# Tuning a minibinder against a DUF4440 protein

The target is a DUF4440 domain-containing protein from Rhodobacterales.

Target sequence: MTDTKDCAALQAREHARCAALMAGDAEALDPMLADDLVHIHLNGMADGKASYLAGVRDAYRFRGLSRGDLTIRSYGDFAVMTGPLSQQLEVLSTGQVMDVRAMTTQTWLRQSGEWVLNTCHSTPLQS

Starting minibinder: MSEEEEEELERKYLVMAPPISMIIMQWGVPEGARLLREYKRELRRAYRETPPGERERRLEEVKEDFRRKIKKVLDEAERERARR

Modelled complex:
């Protein structure tokens, strides 16, 4: 069921999303997100798109952000992506930097020929 | 408070709560957890009890007070982790 072109496009979209996050560039990030995005953080708190973008803009910055091997399964205009995430997250208001390693599950929708992130759920990796 | 008022409060004054909560959980900082719960409670109380014309100033005061307190606790926790 997974299309090779879909896999390549989703890989590229996820890496572009990570670059926008590293830059703190909420304007670049916005078109990569579905309007009904749900982003579930490691502690179980959920953000919609507006809150997520506000956080990127005002609350935290990534000092490092990388993905490991991504497994992608596509089903027409819907896809599921899983894989590891490593990041160094700075809390802007207080200055602490936290090392985060997680496994993510992300769903994607193809809208007007472009893949946009629909959900992201992160589970911490035990060290 | 209305649903829209809650969302505005969260967007303006609570966007730092998720990353702070993750640090508290990962590093094991129970004093930080208490401060965060108190902050959320104080924000809502201040919103309800402060006249609309003074509200923004009051909420910024509550936020800054929390920032100073939580920063102290998290800085100490960070130093303790570095010593291990």
């Amino acid at each position: 069921m997974t299309d090779t072109k879909d896999c390549a496009a989703l890989q590229a979209r996820e890496h572009a999303r990570c670059a926008a996050l590293m830059a703190g560039d909420a304007e670049a990030l916005d078109p990569m997100l579905a309007d009904d995005l749900v982003h579930i953080h490691l502690n179980g708190m959920a953000d919609g798109k507006a809150s997520y973008l506000a956080g990127v803009r005002d609350a935290y910055r990534f000092r490092g952000l990388s993905r490991g091997d991504l497994t992608i399964r596509s089903y027409g205009d819907f896809a599921v992506m899983t894989g590891p995430l490593s990041q160094q997250l700075e809390v802007l208001s207080t200055g602490q930097v936290m090392d985060v390693r997680a496994m993510t599950t992300q769903t994607w929708l193809r809208q007007s020929g472009e893949w946009v992130l629909n959900t992201c759920h992160s589970t911490p990796l035990q060290s | 408070m209305s649903e829209e008022e809650e969302e505005e409060l969260e967007r303006k004054y609570l966007v730092m709560a998720p990353p702070i909560s993750m640090i508290i959980m990962q590093w094991g900082v129970p004093e930080g957890a208490r401060l965060l719960r108190e902050y959320k409670r104080e924000l809502r109380r201040a919103y309800r009890e402060t006249p609309p014309g003074e509200r923004e100033r009051r909420l910024e005061e509550v936020k800054e007070d929390f920032r100073r307190k939580i920063k102290k606790v998290l800085d100490e926790a960070e130093r303790e982790r570095a010593r291990r």

Every structure and outcome here is computed, with effects judged by comparing predicted interfaces rather than by measurement.

1. The binder gets isoleucine in place of Pro19 and methionine in place of Glu78. Pro19, on the first helix, rests against the target's Tyr60 and Val91, while Glu78, on the third, grazes its Gln96. My read: probably a large loss in affinity. No reliable pose emerges. Proline's compact ring may suit that hydrophobic spot, but either mutation could be responsible.

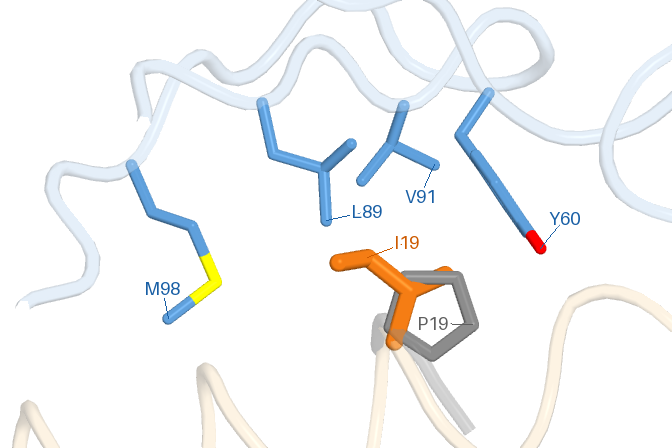
Isoleucine in place of Pro19, with the old side chain gray, the new one orange, and the target's Tyr60, Leu89, Val91 and Met98 blue. The close-ups each come from a single predicted structure, whose polar contacts are dashed; the discussion ignores those that don't recur across predictions.

2. On the third helix, proline replaces Arg67, which leans on the target's Ser93, and glutamate replaces Asp75, which hydrogen-bonds to its Gln96. Predicted binding falls far short of the working design, still the starting sequence. The model cannot place the binder with confidence. Proline may disrupt the helix, and the longer glutamate may overshoot its partner.

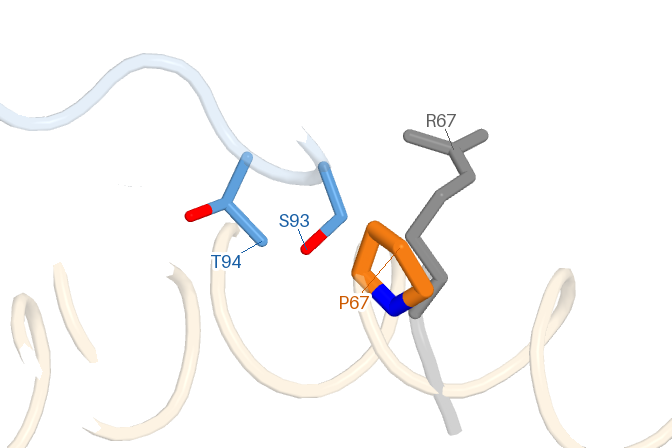
Proline in place of Arg67, overlaid on the earlier pose, near the target's Ser93 and Thr94.

3. Arginine takes the place of the binder's Lys71, which lies against the target's Thr94 and hydrogen-bonds to its backbone. Predicted engagement wanes, and the pose becomes uncertain. Since the charge is preserved, I suspect lysine's smaller tip fits this target loop better than arginine's broad, flat one.

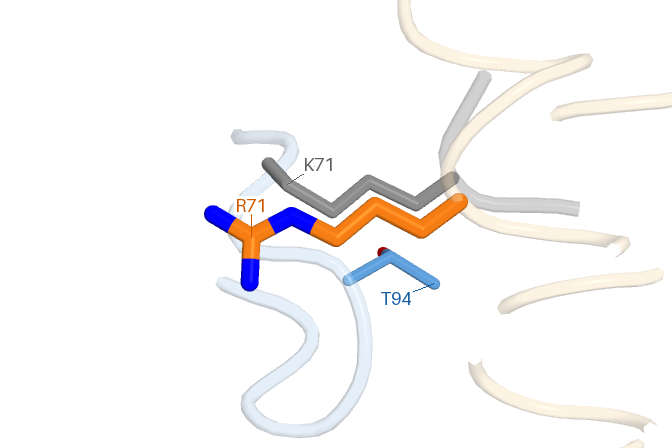
Arginine in place of Lys71, beside the target's Thr94.

4. This variant has glutamate in place of Arg67 and leucine in place of Lys71, the binder residues touching the target's Ser93 and Thr94. I read this as a probable steep drop in affinity. There is no dependable pose, but neither new side chain can donate a hydrogen bond to the loop's backbone oxygens, which may explain it.

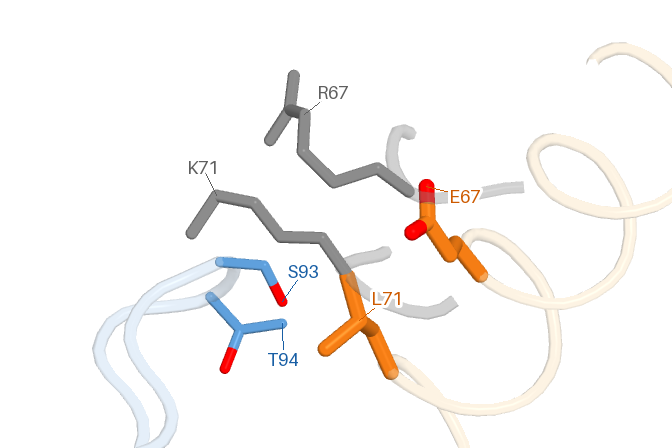
Leucine in place of Lys71 and glutamate in place of Arg67, by the target's Ser93 and Thr94.

5. Valine replaces Ile23, a first-helix residue sitting against the target's Met98. In predicted binding, this variant far outperforms the working design and takes over that role. Val23 keeps the Met98 contact. The binder's Met16 now reaches the target's Ser93 and Pro19 reaches its Ala59, while Val15 leaves Ala59 and Pro18 loosens from the target's His41 and Met45. Shedding one carbon seems to let the helix settle differently.

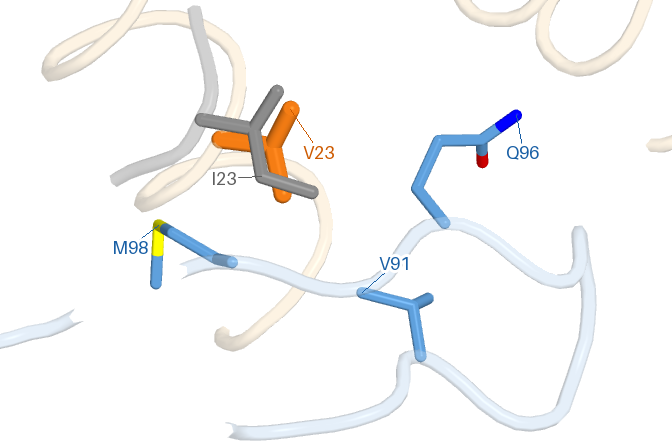
Valine in place of Ile23, with the target's Val91, Gln96 and Met98.

6. The binder receives lysine in place of Glu10, glutamate in place of Gln26 and glutamate in place of Arg37. Only Gln26 has steady contacts, touching the target's Met98 and hydrogen-bonding to its Asp99 backbone. Modelled engagement intensifies, and all three mutations carry forward. Lys10 hydrogen-bonds to the target's Ala46 backbone, Glu26 keeps Met98 but loses the Asp99 bond, and Glu37 stays clear. The binder's Glu7, Arg11 and Val15 pick up the target's Ser51, Ala50 and Gly55, respectively, though some contacts farther along fade. Better anchoring of the helix's start is plausible, but no single mutation can claim the gain.

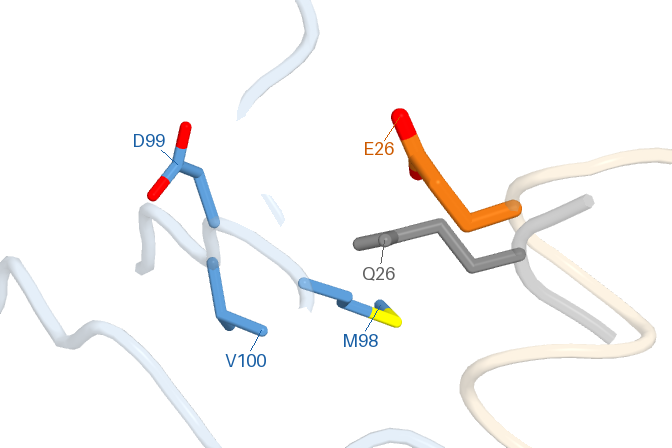
Glutamate in place of Gln26, near the target's Met98, Asp99 and Val100.

7. Glutamate replaces the binder's Arg11, which lies across Ala50 and Ala54 on a target helix. My read is that affinity probably stays about the same, so Arg11 remains. Glu11 holds on to Ala50 alone. This contact likely depends more on the side chain's carbon stem than on its charge.

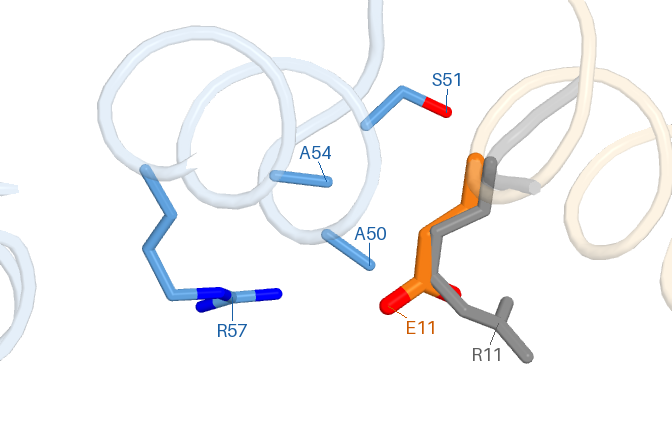
Glutamate in place of Arg11, with the target's Ala50, Ser51, Ala54 and Arg57.

8. Glutamate again replaces Arg11, opposite the target's Ala50 and Ala54, now with methionine in place of the binder's Lys63, which has no steady contact. Predicted binding underperforms the working design. Glu11 only skims the target, Met63 stays away, and the binder's Leu74 displaces Lys71 in packing against the target's Thr94. Since Glu11 alone was neutral, Met63 or the pairing may be unsettling the third helix.

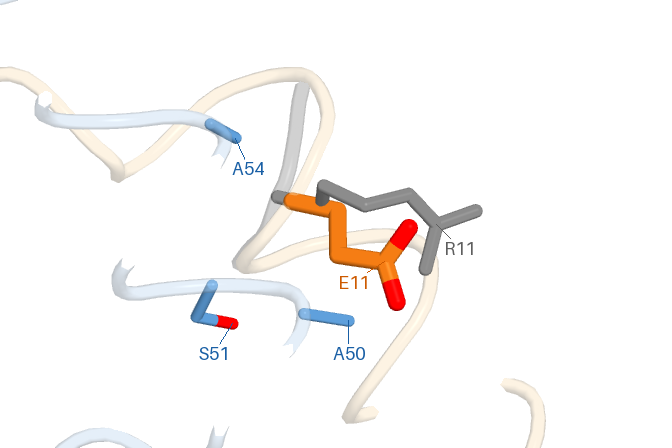
Glutamate in place of Arg11, facing the target's Ala50, Ser51 and Ala54.

9. Aspartate replaces the binder's Glu7, leucine its Glu26 and arginine its Lys40. Glu7 hydrogen-bonds to the target's Ser51, Glu26 touches its Met98, and Lys40, on the second helix, brushes its Met45. Predicted engagement wanes sharply. The shorter aspartate might miss Ser51, but without a trustworthy pose the cause stays open.

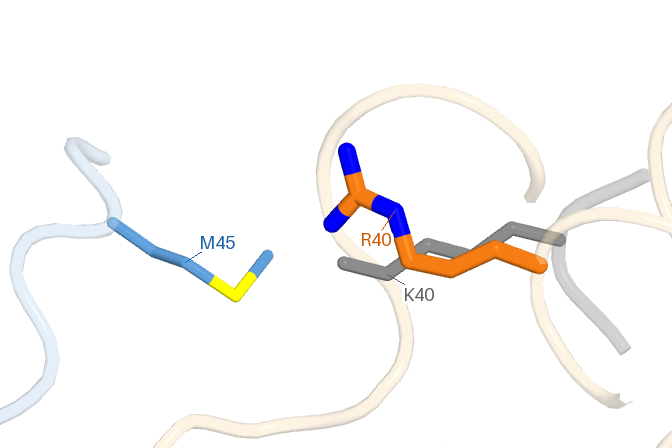
Arginine in place of Lys40, overlaid on the earlier pose, near the target's Met45.

10. Isoleucine replaces Glu7, the binder's hydrogen-bond partner for the target's Ser51, and leucine replaces Val23, now nestled against its Gln96 and Met98. My read: probably a major loss in affinity. Ile7 has no steady contact. Leu23 keeps valine's neighbors, but the binder's Leu74 slips off Gln96. The missing hydrogen bond and the extra bulk are both suspects.

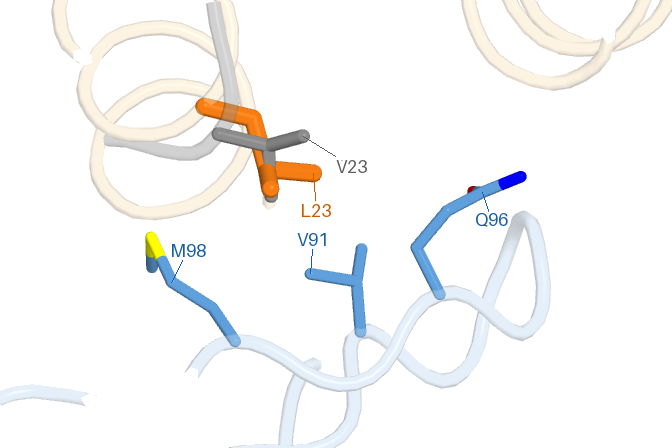
Leucine in place of Val23, with the target's Val91, Gln96 and Met98.

11. Alanine takes the place of the binder's Val15, which covers the target's Ala54, Gly55 and Ala59. Modelled binding trails the working design. Ala15 hardly reaches those residues, and a new hydrogen bond from the binder's Arg67 to the target's Ser93 backbone does not compensate. A patch of such small residues probably needs the binder to supply the filling.

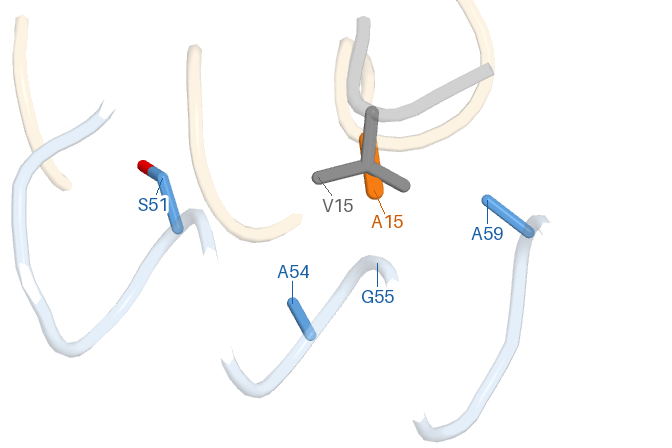
Alanine in place of Val15, opposite the target's Ser51, Ala54, Gly55 and Ala59.

12. Phenylalanine replaces the binder's Val23, against the target's Gln96 and Met98, and tyrosine replaces Arg67, against its Ser93. Engagement is predicted to fall steeply. Yet Phe23 extends its reach to the target's Val91 and Val97, Tyr67 keeps Ser93, and the binder's Trp27 gains Met98. More contact need not mean a better fit. The ring at 23 may prop the helix away, though Tyr67 could contribute.

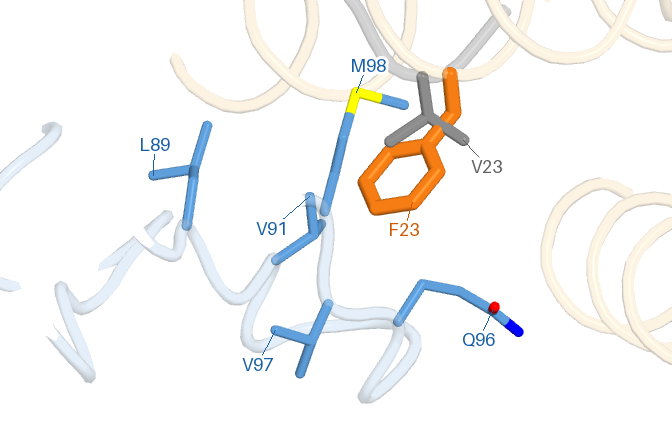
Phenylalanine in place of Val23, among the target's Leu89, Val91, Gln96, Val97 and Met98.

13. Lysines replace the binder's Pro18, which in the working design meets the target's His41 and Met45, and Leu74, which meets its Gln96. I expect a large loss in affinity here. The model finds no convincing pose. Both mutations put charge where a nonpolar side chain was packed, which is likely costly.

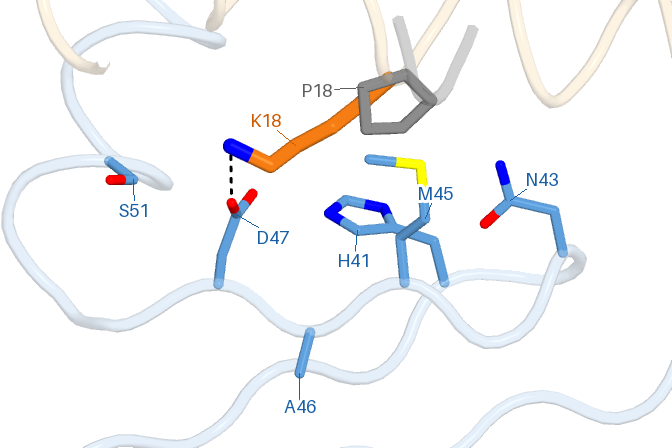
Lysine in place of Pro18, near the target's His41, Asn43, Met45 and Asp47.

14. The binder gets lysine in place of Arg11, glutamine in place of Pro18 and glutamate in place of Pro19. The old residues touch the target's Ala50 and Ala54, His41 and Met45, and Tyr60 and Val91, respectively. Predicted binding lags far behind the working design, with no settled pose. Given that position 11 tolerated a charge reversal, I suspect the polar groups entering the hydrophobic center.

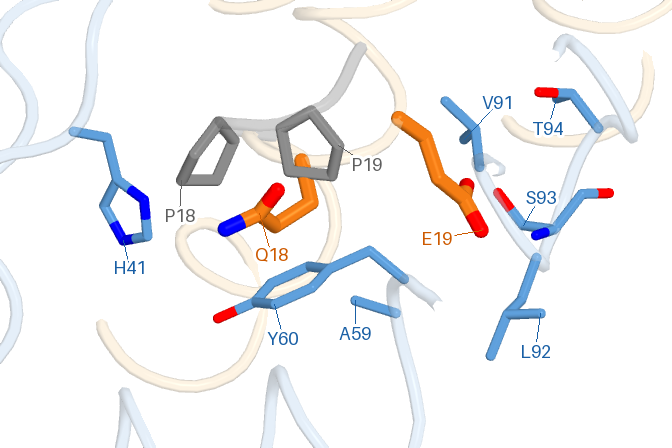
Glutamine in place of Pro18 and glutamate in place of Pro19, overlaid on the earlier pose, near the target's His41, Ala59, Tyr60 and Val91.

15. Isoleucine replaces the binder's Met16, which grazes the target's Ala59 and Ser93, and valine replaces Pro18, against its His41 and Met45. Predicted engagement strengthens, making this the working design. Both new residues keep the old contacts. The binder's Pro19 regains the target's Ala59, and Met22 trades the target's Leu42 for His41 and Asn43. Valine stays nonpolar while restoring the backbone NH that proline lacks, which may help the helix, though Ile16 could share the credit.

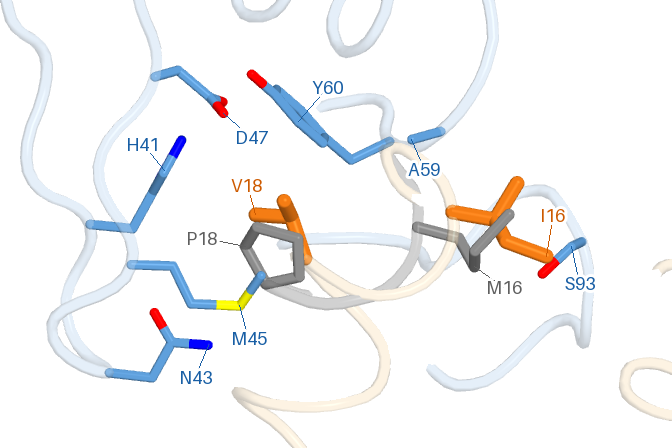
Valine in place of Pro18 and isoleucine in place of Met16, with the target's His41, Met45, Ala59 and Ser93.

16. Methionine returns in place of the binder's Ile16, which skims the target's Ala59 and Ser93, and alanine replaces Glu61, which has no steady contact. My read: probably no real difference in affinity, so neither is kept. Both positions remain peripheral, although the binder's Glu78 now leans on the target's Gln96. This suggests Ile16 added little to the previous gain.

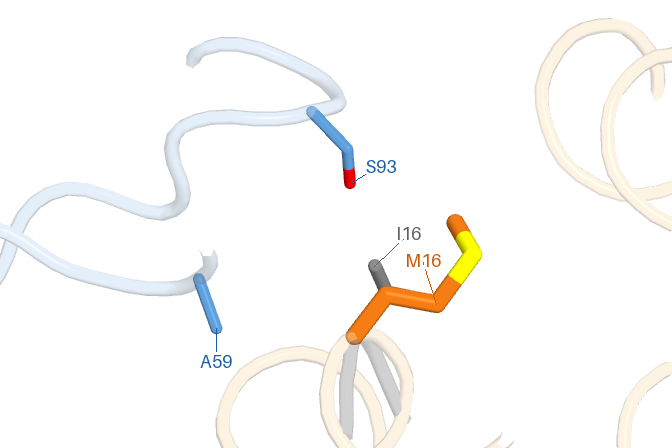
Methionine in place of Ile16, near the target's Ala59 and Ser93.

17. Glutamate replaces the binder's Arg11, over the target's Ala50 and Ala54, and proline replaces Val18, against its His41 and Met45. Computed binding underperforms the working design. Glu11 swaps Ala54 for the target's Ser51. Pro18 keeps valine's partners, but the binder's Met22 leaves His41 for the target's Leu42 and Leu89. Proline looks the likelier cause, since Glu11 alone was harmless earlier.

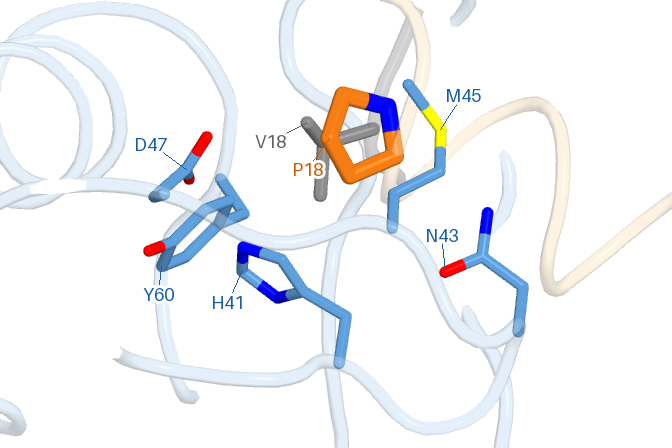
Proline in place of Val18, with the target's His41, Asn43, Met45, Asp47 and Tyr60.

18. Glutamate in place of Arg11 is now tried alone in the updated working design, where the arginine still spans the target's Ala50 and Ala54. Predicted engagement is essentially unchanged, and Arg11 stays. Glu11 again keeps only Ala50, supporting the idea that charge matters little here.

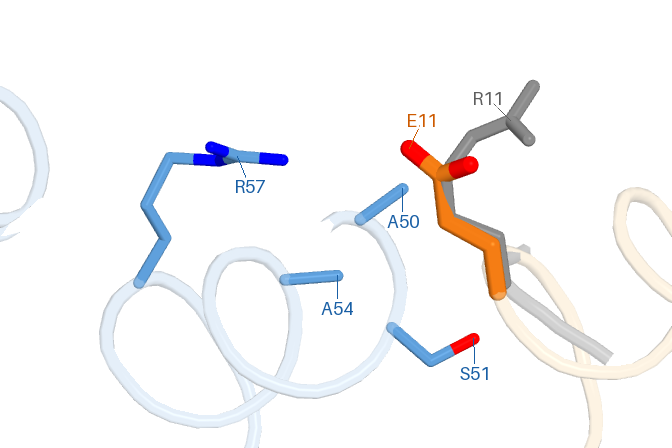
Glutamate in place of Arg11, beside the target's Ala50, Ser51, Ala54 and Arg57.

19. Proline alone replaces the binder's Val18, next to the target's His41 and Met45. I read this as a probable loss in affinity. Pro18 touches the same residues, but the binder's Met22 again shifts to the target's Leu42, losing His41 and Asn43. This isolates valine's advantage, which may lie in how the helix presents Met22.

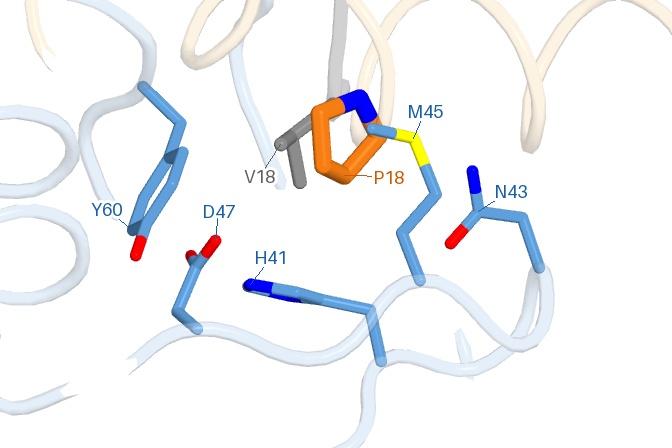
Proline in place of Val18, near the target's His41, Asn43, Met45, Asp47 and Tyr60.

The best design is variant 15, carrying Lys10, Ile16, Val18, Val23, Glu26 and Glu37. It has a confidently modelled interface and is predicted to bind far better than the starting design.

Final sequence: MSEEEEEELKRKYLVIAVPISMVIMEWGVPEGARLLEEYKRELRRAYRETPPGERERRLEEVKEDFRRKIKKVLDEAERERARR

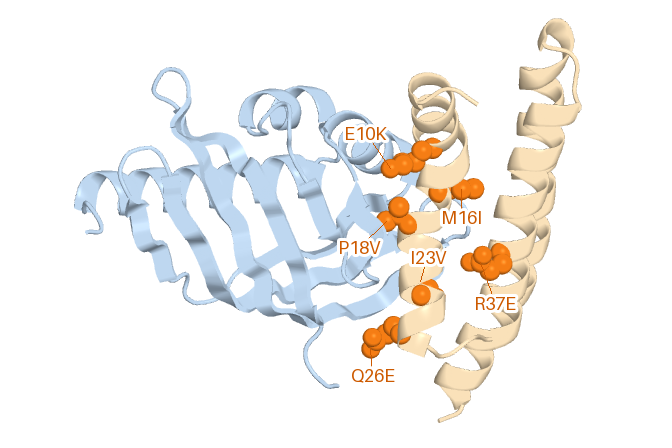
The final complex, with the target pale blue, the binder pale orange and side chains that differ from the start as orange spheres.

What does this target want? The predictions favor compact nonpolar side chains along the binder's first helix: Val15 over the target's Ala54, Val18 against His41 and Met45, and Val23 against Met98. Each valine beats an alternative in a direct comparison. Pro19 sits against the target's Ala59, Tyr60 and Val91, though it was never changed alone. The binder's Ser21, Met22 and Met25 gather around the target's Asn43, but were never varied.

On the third helix, the predictions favor keeping Lys71 and Arg67, which hydrogen-bond to the target's backbone at Thr94 and Ser93, along with Leu74 and Asp75 at its Gln96. Only Lys71 was tested singly, and even arginine fares worse there. Binder position 11 accepts either charge, and 16 appears to take methionine or isoleucine.

The predictions argue against alanine at binder position 15, proline at 18 and anything bulkier than valine at 23. With less certainty, since these mutations came in combinations, they also discourage polar side chains at 18, 19 and 74 and the replacement of Glu7.